User: The target is the histidine-containing phosphotransfer protein from Carya illinoinensis.

Target sequence: MDVNSLAQQIASVKKSLFDEQILNDEFSLVEEIFTPYFVETIIIVYFDDSSKYIDIIEQALMEEAPLDLAKLDEFLNLLKRCSRFGAQRLPIEIDKVLECCNANDKEGSKAAFQMVKEEYTTLKDRLDAYIELTHRAQIAGLSKRSSAGGSSTI

Starting minibinder sequence: MEAEERIIFEEEMRNARGELLYRVLIEDGNRTRFIVFDENGNVLFVYESLGDPESVRRRIRYLFRREEEE

Predicted structure:
């Protein structure tokens, strides 16, 4: 796949991420502030950290004990704050869990958290695909440079 | 004792428009914050982690250095 085709595909995927409201304009600001390489690093660090927060929240919700509101408030807000790189739908779903927790609605909290996990999985899968395309475009550019400087046995 | 809140590193950078920005990594108890400011002190980006600050710093700093080389 050549560089022009990859660039077109990247633009299309990015547009779909905004159109589906998976990302918002904060992501464009992050991309303006940082190089693509650093943006990828922030995203990787985010998913590493956030997966741990999701596990902690889920375990707290699944315990037979009464809701540990202090723990849930801490980790739900942390998950929301670290999503501020441009996630649009995910923070909205996190707020619904917080509302259920504050109403002491354990079953509602668990149901709302399933929506958080679904949005998180979608975000991860879509951003992984976006990052893969940007890597492939970078490699295609290096291949052109290598051909110019290397030899072809034909 | 005074290690409850401290700056782990502080670096200058320039965005795509050439504007000067500052990147700061702060440890506060068991939380690590990565913050970007502009020259006027406006906060442009914040990331917060409960991860080990040395691990977070190394990953960000290493790739940041690689960015300058690429």
């Amino acid at each position: 796949m050549d560089v022009n085709s990859l660039a077109q595909q990247i633009a299309s995927v990015k547009k779909s991420l905004f159109d589906e409201q998976i990302l918002n304009d904060e992501f464009s600001l992050v991309e303006e502030i940082f190089t693509p390489y650093f943006v990828e690093t922030i995203i990787i660090v985010y998913f590493d950290d956030s997966s741990k927060y999701i596990d902690i929240i889920e375990q707290a919700l699944m315990e037979e004990a009464p809701l540990d509101l202090a723990k849930l408030d801490e980790f739900l807000n942390l998950l929301k704050r670290c999503s501020r790189f441009g996630a649009q739908r995910l923070p909205i779903e996190i707020d619904k869990v917080l509302e259920c927790c504050n109403a002491n609605d354990k079953e509602g909290s668990k149901a709302a958290f399933q929506m958080v996990k679904e949005e998180y999985t979608t975000l991860k899968d879509r951003l992984d695909a976006y990052i893969e395309l940007t890597h492939r475009a970078q490699i295609a550019g290096l291949s052109k440079r290598s051909s110019a400087g290397g030899s072809s046995t034909i | 004792m005074e290690a409850e809140e401290r700056i782990i590193f502080e670096e200058e950078m320039r965005n795509a428009r050439g504007e000067l920005l500052y990147r700061v990594l702060i440890e506060d108890g068991n939380r690590t914050r990565f913050i970007v400011f502009d020259e006027n002190g406006n906060v442009l980006f914040v990331y917060e982690s409960l991860g080990d600050p040395e691990s977070v710093r190394r990953r960000i700093r290493y790739l940041f250095r690689r960015e300058e080389e690429e």

Expert: All structures and changes in binding discussed here are computed predictions, with no measurement to confirm them.

User: Is the interaction with the target likely to be reinforced by F64Y?

Expert: No, it is likely left as is. F64, in the binder's helix, rests against target F38. Tyrosine keeps the ring and adds a hydroxyl, but this variant cannot be placed reliably, so its contacts are unknown. The starting design remains the parent sequence.

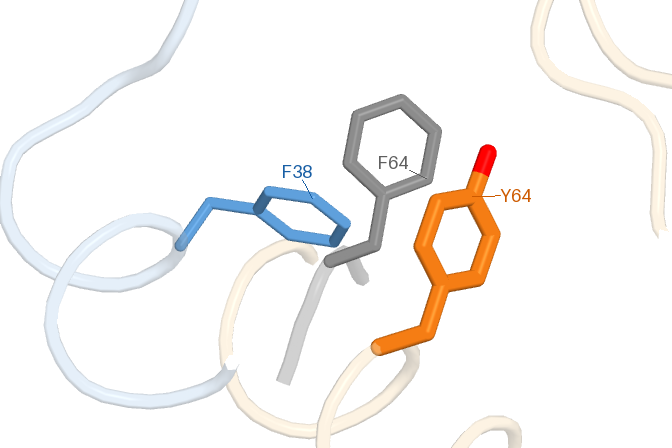
F64Y near target F38, with the old side chain gray, the new one orange and target residues blue. Only one of the repeated predictions is pictured each time, with dashes for its possible hydrogen bonds; the text follows the consensus of the predictions, so the two can differ.

User: Predict the consequence of L50K+E70P for target engagement.

Expert: Probably no change in engagement. At binder loop position 50, lysine keeps leucine's backbone hydrogen bond to target Y53 and its contacts with F75 and L78, trading packing on Y53 for a salt bridge to E74. Proline gives up E70's faint contact with target Y37. Gains and losses may cancel, and neither edit is kept.

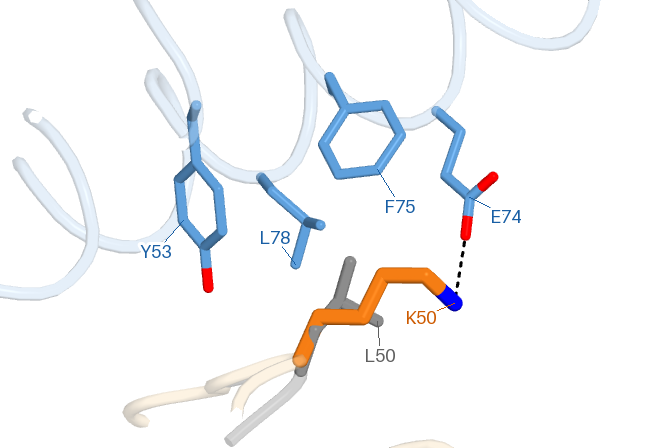
L50K with target Y53, E74, F75 and L78.

User: True or false: the N15Y variant would outperform the parent sequence in binding the target.

Expert: False, it is predicted to underperform. N15, on the binder's first strand, lies against target I33. The variant has no dependable pose, though a large ring may be hard to fit where a small amide sits. N15 stays.

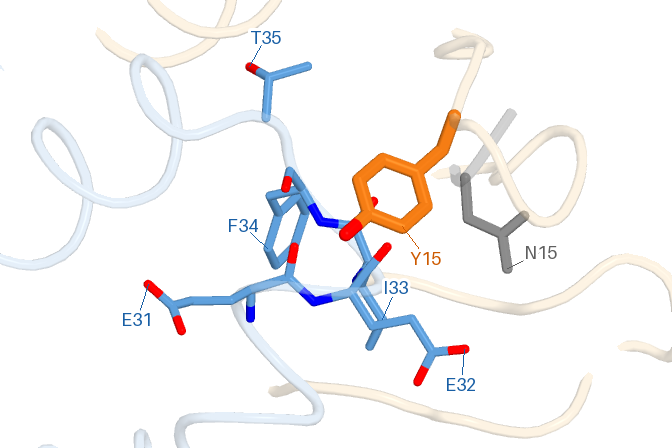
N15Y, overlaid on the parent sequence's pose, with target E31, E32, I33, F34 and T35.

User: How does R23Y+V56L compare with the parent sequence in affinity?

Expert: It is predicted to outperform it. On the binder's second strand, R23 only grazes target F38, whereas tyrosine packs against it. In the helix, V56 has no steady contact, while the longer leucine reaches target V45. Binder N15 and R17 also gain hydrogen bonds to the target backbone, and L21 takes up a contact with target F34 as binder F34 loses one. Better coverage of a nonpolar surface plausibly helps, though neither edit can be credited alone. Both enter the parent sequence.

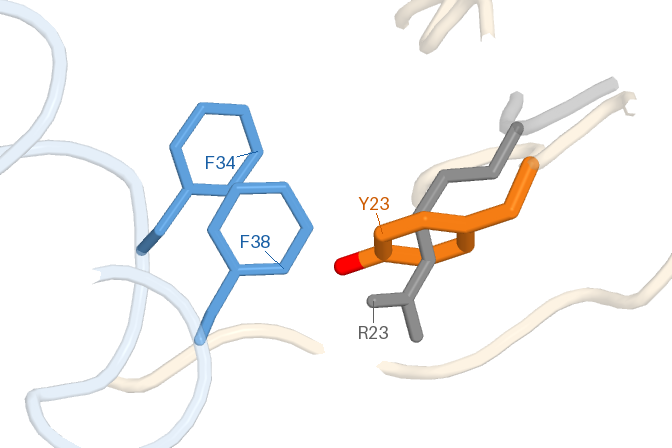
R23Y with target F34 and F38.

User: Is S49D+E70Q likely to reinforce the interaction?

Expert: No, it is likely undermined severely. Binder S49, on the fourth strand, hydrogen-bonds to target D49, and binder E70 hydrogen-bonds to target Y37. The variant's placement is uncertain, but aspartate would replace a hydrogen-bond donor with a negative charge facing another. That repulsion is a plausible cause, although this round cannot separate the edits. Both are dropped.

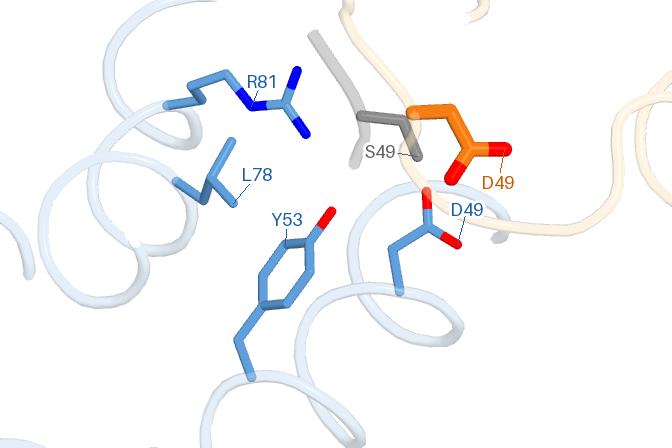
S49D with target D49, Y53, L78 and R81.

User: Predict what E48W does to target engagement.

Expert: Probably weaker engagement. E48, on the binder's fourth strand, lies against target L78 and forms a salt bridge with R81. No trustworthy pose emerges for tryptophan, but it cannot supply that charge pairing and needs much more room. E48 stays.

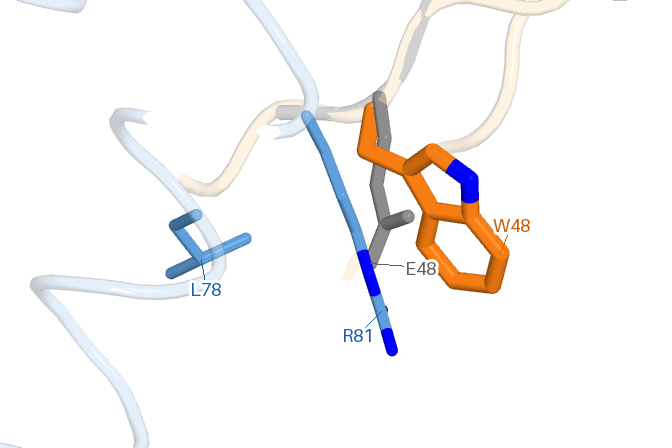
E48W with target L78 and R81.

User: True or false: Y23V would bind the target better than the parent sequence.

Expert: False, the two are predicted to tie. Valine loses tyrosine's packing on target F38 and only brushes target F34, and binder V36 also loses F38. The ring therefore seems dispensable in this parent sequence, hinting that V56L mattered in the earlier pair. Y23 is retained.

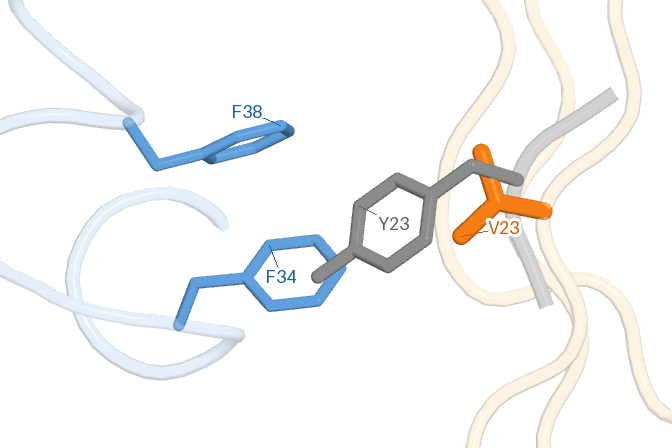
Y23V with target F34 and F38.

User: How does E70Q alone compare in affinity?

Expert: It matches the parent sequence closely in the predictions. The binder's terminal residue gives up its hydrogen bond and packing with target Y37 and touches target L142 instead. The edit is not kept, but its neutrality points to S49D as the source of the large loss when the two are combined.

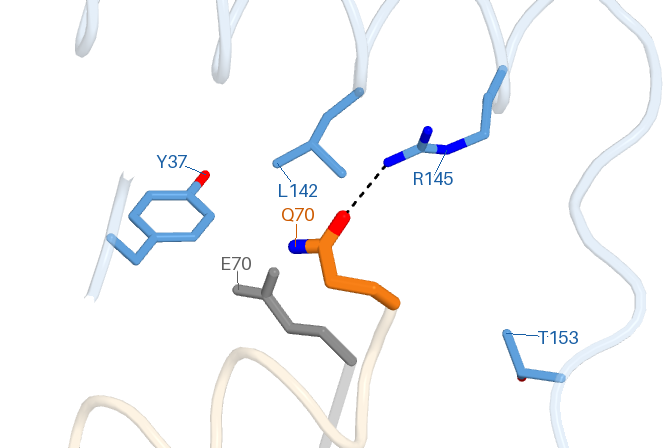
E70Q with target Y37, L142, R145 and T153.

User: Is the interaction likely to be reinforced by F45T?

Expert: No, it is likely undermined, and by a wide margin. F45, on the binder's fourth strand, nestles among target V30, F34, F38, I42 and F85. The variant cannot be positioned with confidence, but a small, polar threonine would presumably leave this hydrophobic pocket unfilled. F45 stays.

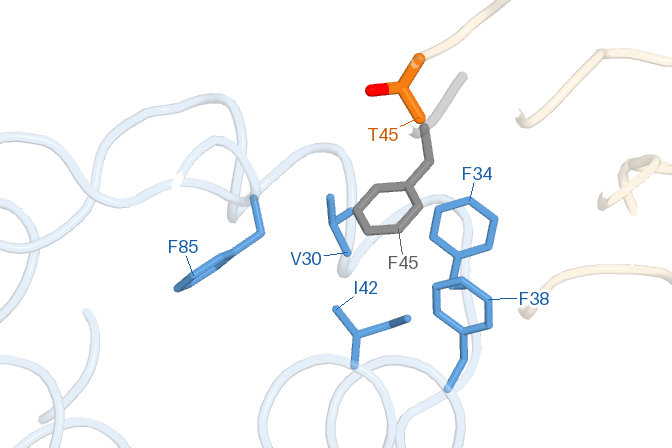
F45T, overlaid on the parent sequence's pose, with target V30, F34, F38, I42 and F85.

User: Predict the consequence of Y23E for target engagement.

Expert: Probably weaker engagement. Tyrosine's packing on target F38 disappears, and glutamate finds no steady partner. Binder F34, V36 and L63 also lose contacts with target I42, F38 and Y37, respectively. Since valine is tolerated here, a negative charge beside the aromatic patch is a likelier problem than the missing ring. The edit is dropped.

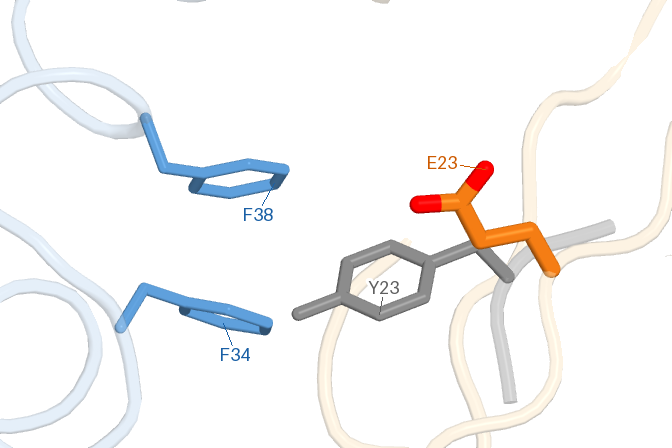
Y23E with target F34 and F38.

User: True or false: L44V+E48R would outperform the parent sequence in binding.

Expert: False, it is predicted to underperform badly. On the binder's fourth strand, L44 touches target I33 and E48 pairs with target R81. The new contacts cannot be read reliably. Valine may be too short for I33, and arginine would turn attraction to R81 into repulsion, but the loss cannot be divided between them. Neither is kept.

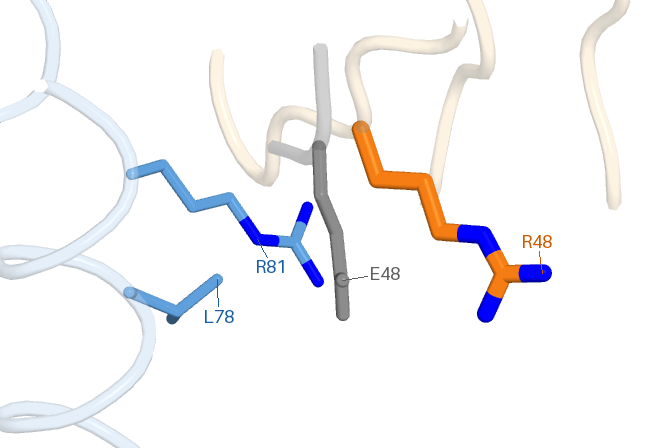
E48R with target L78 and R81.

User: How does L63M compare with the parent sequence in affinity?

Expert: It is predicted to outperform it by a large margin. L63, in the binder's helix, packs against target Y37 and F38. Methionine keeps both and also reaches T41. Binder Y23 picks up target F34, while R17 loses its hydrogen bond to the backbone of target E32. A longer, flexible, nonpolar chain probably fits this surface more snugly than branched leucine. L63M joins the parent sequence.

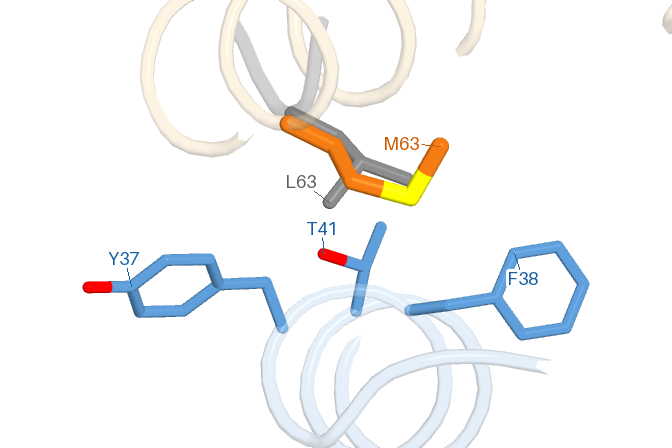
L63M with target Y37, F38 and T41.

User: Is V24Q likely to reinforce the interaction?

Expert: No, it is likely undermined. Neither residue at this position on the binder's second strand makes steady contact with the target, so contacts do not explain the result. Valine favors strands and may help support the binder's own fold. V24 stays.

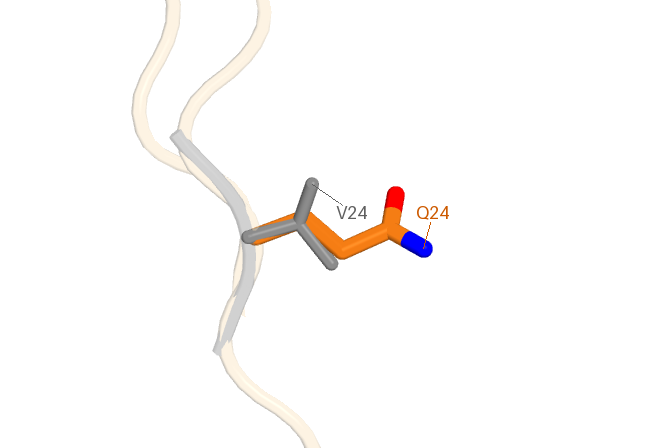
V24Q, with no target residue close enough to be drawn.

User: Predict the effect of N15V+F34I on target engagement.

Expert: Probably much weaker engagement. Binder N15 hydrogen-bonds to the backbone of target I33, which valine's side chain cannot do. On the third strand, binder F34 packs against target F38 and I42, whereas isoleucine only skims I42. Either loss, or both, could account for the drop, and the pair is discarded.

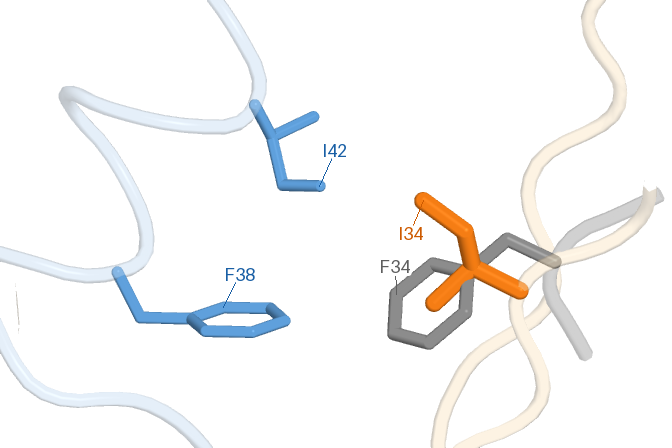
Binder F34I with target F38 and I42.

User: True or false: Y47Q would outperform the parent sequence in binding.

Expert: False, it is expected to do far worse. Y47, on the binder's fourth strand, packs against target V45, Y46 and C82 and hydrogen-bonds to D49. Glutamine loses that bond and only lightly touches target I42, V45 and Y46. A salt bridge gained between binder R59 and target D48 does not compensate. The site seems to suit a broad ring with a polar tip, so Y47 stays.

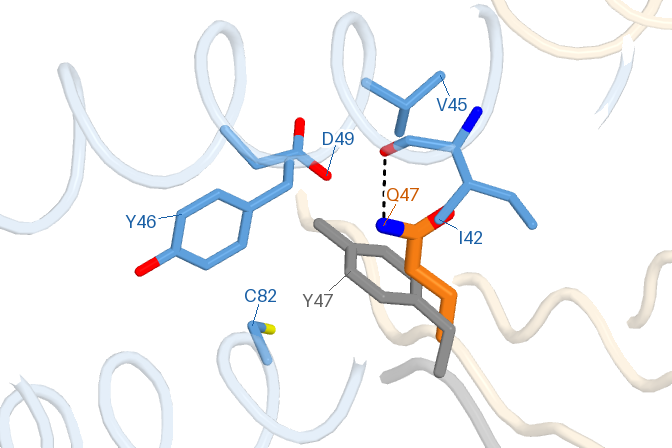
Y47Q with target I42, V45, Y46, D49 and C82.

User: How does M63R+E70V compare in affinity?

Expert: It falls far short of the parent sequence in the predictions. Arginine still touches target Y37 and T41, even hydrogen-bonding to T41, but loses methionine's contact with F38. Valine loses E70's hold on target Y37. Position 70 tolerates other edits, so a charge in the largely nonpolar site at 63 is the likelier cause, though it is not tested alone. Neither edit is kept.

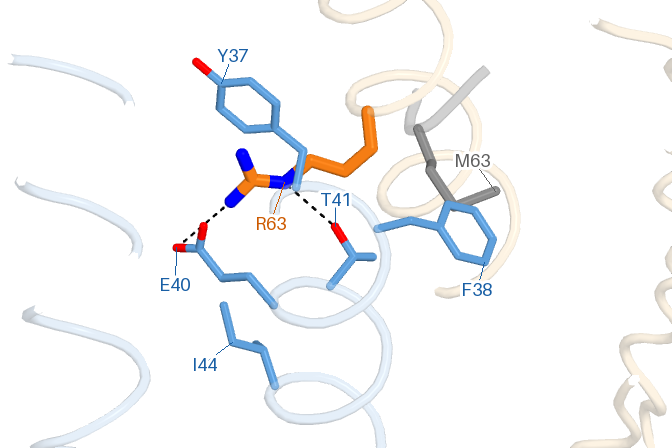
M63R with target Y37, F38, E40, T41 and I44.

User: Is the interaction likely to be reinforced by Y23I?

Expert: No, it is likely undermined sharply. Y23 now spans target F34 and F38, while isoleucine reaches only F38. Binder M13 gains a contact with F38, and binder E48 loses its packing on target L78. The contacts do not fully explain so large a drop, given valine's earlier tie. The ring may matter more with M63 present. Y23 stays.

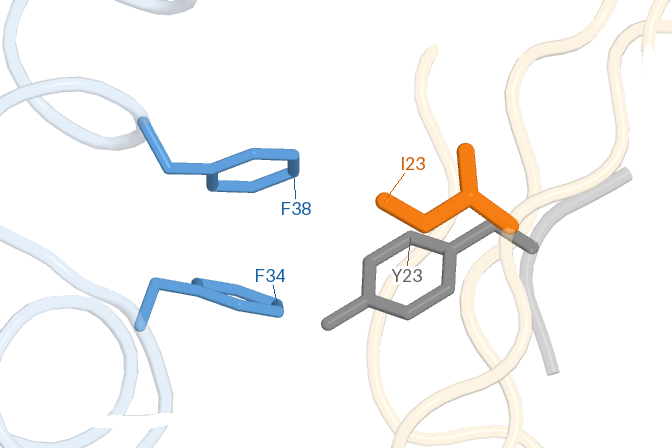
Y23I with target F34 and F38.

User: Predict the consequence of A16K+E70Q for target engagement.

Expert: Probably stronger engagement. A16, in a binder loop, has no steady contact, whereas the long lysine hydrogen-bonds to the backbone of target E31. Q70 keeps the packing on target Y37 without E70's hydrogen bond, and binder R59 gains contact with target I44. E70Q alone is neutral in an earlier parent sequence, so A16K is the likelier contributor, though it is not isolated. Both are carried forward.

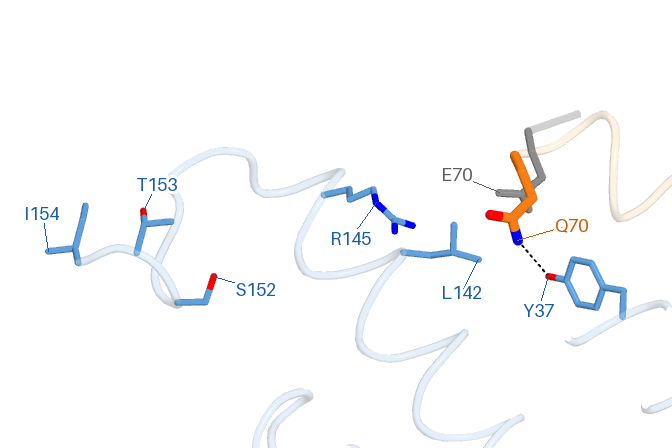
E70Q with target Y37, L142, R145, S152, T153 and I154.

User: Which design comes out best overall?

Expert: The one carrying A16K+R23Y+V56L+L63M+E70Q. It has a confidently modelled interface and is predicted to bind far better than the starting design.

Its sequence is: MEAEERIIFEEEMRNKRGELLYYVLIEDGNRTRFIVFDENGNVLFVYESLGDPESLRRRIRYMFRREEEQ

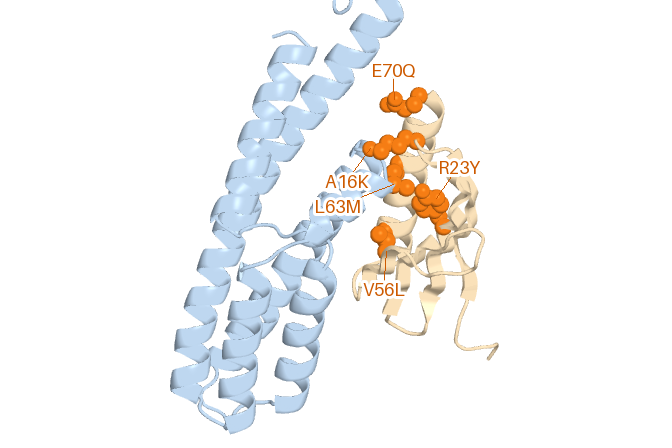
The whole final complex, with the target pale blue, the binder pale orange and side chains that differ from the start as orange spheres.

User: What does this target want from a binder?

Expert: The predictions favor close nonpolar coverage of target F34, Y37, F38, I42 and V45. On the binder, that means aromatic F45 in the hydrophobic pocket, Y47 packing while hydrogen-bonding to target D49, and flexible M63 across target Y37, F38 and T41. Y23 is preferred once M63 is present. Binder F34 and L56 add packing, though the evidence for each comes from paired edits.

Around this core, the predictions favor matched polar partners: binder E48 opposite target R81, a small hydrogen-bond donor such as S49 opposite target D49, and N15 and probably K16 reaching the target backbone at I33 and E31. Binder positions 50, 64 and 70 appear more forgiving.

They disfavor small or polar replacements for the rings at binder positions 45 and 47, bulky rings at 15 and 48, glutamate or isoleucine at 23, and glutamine at 24, even though that position lies outside the interface. Paired edits also argue against facing like charges at 48 and 49, and against arginine at 63.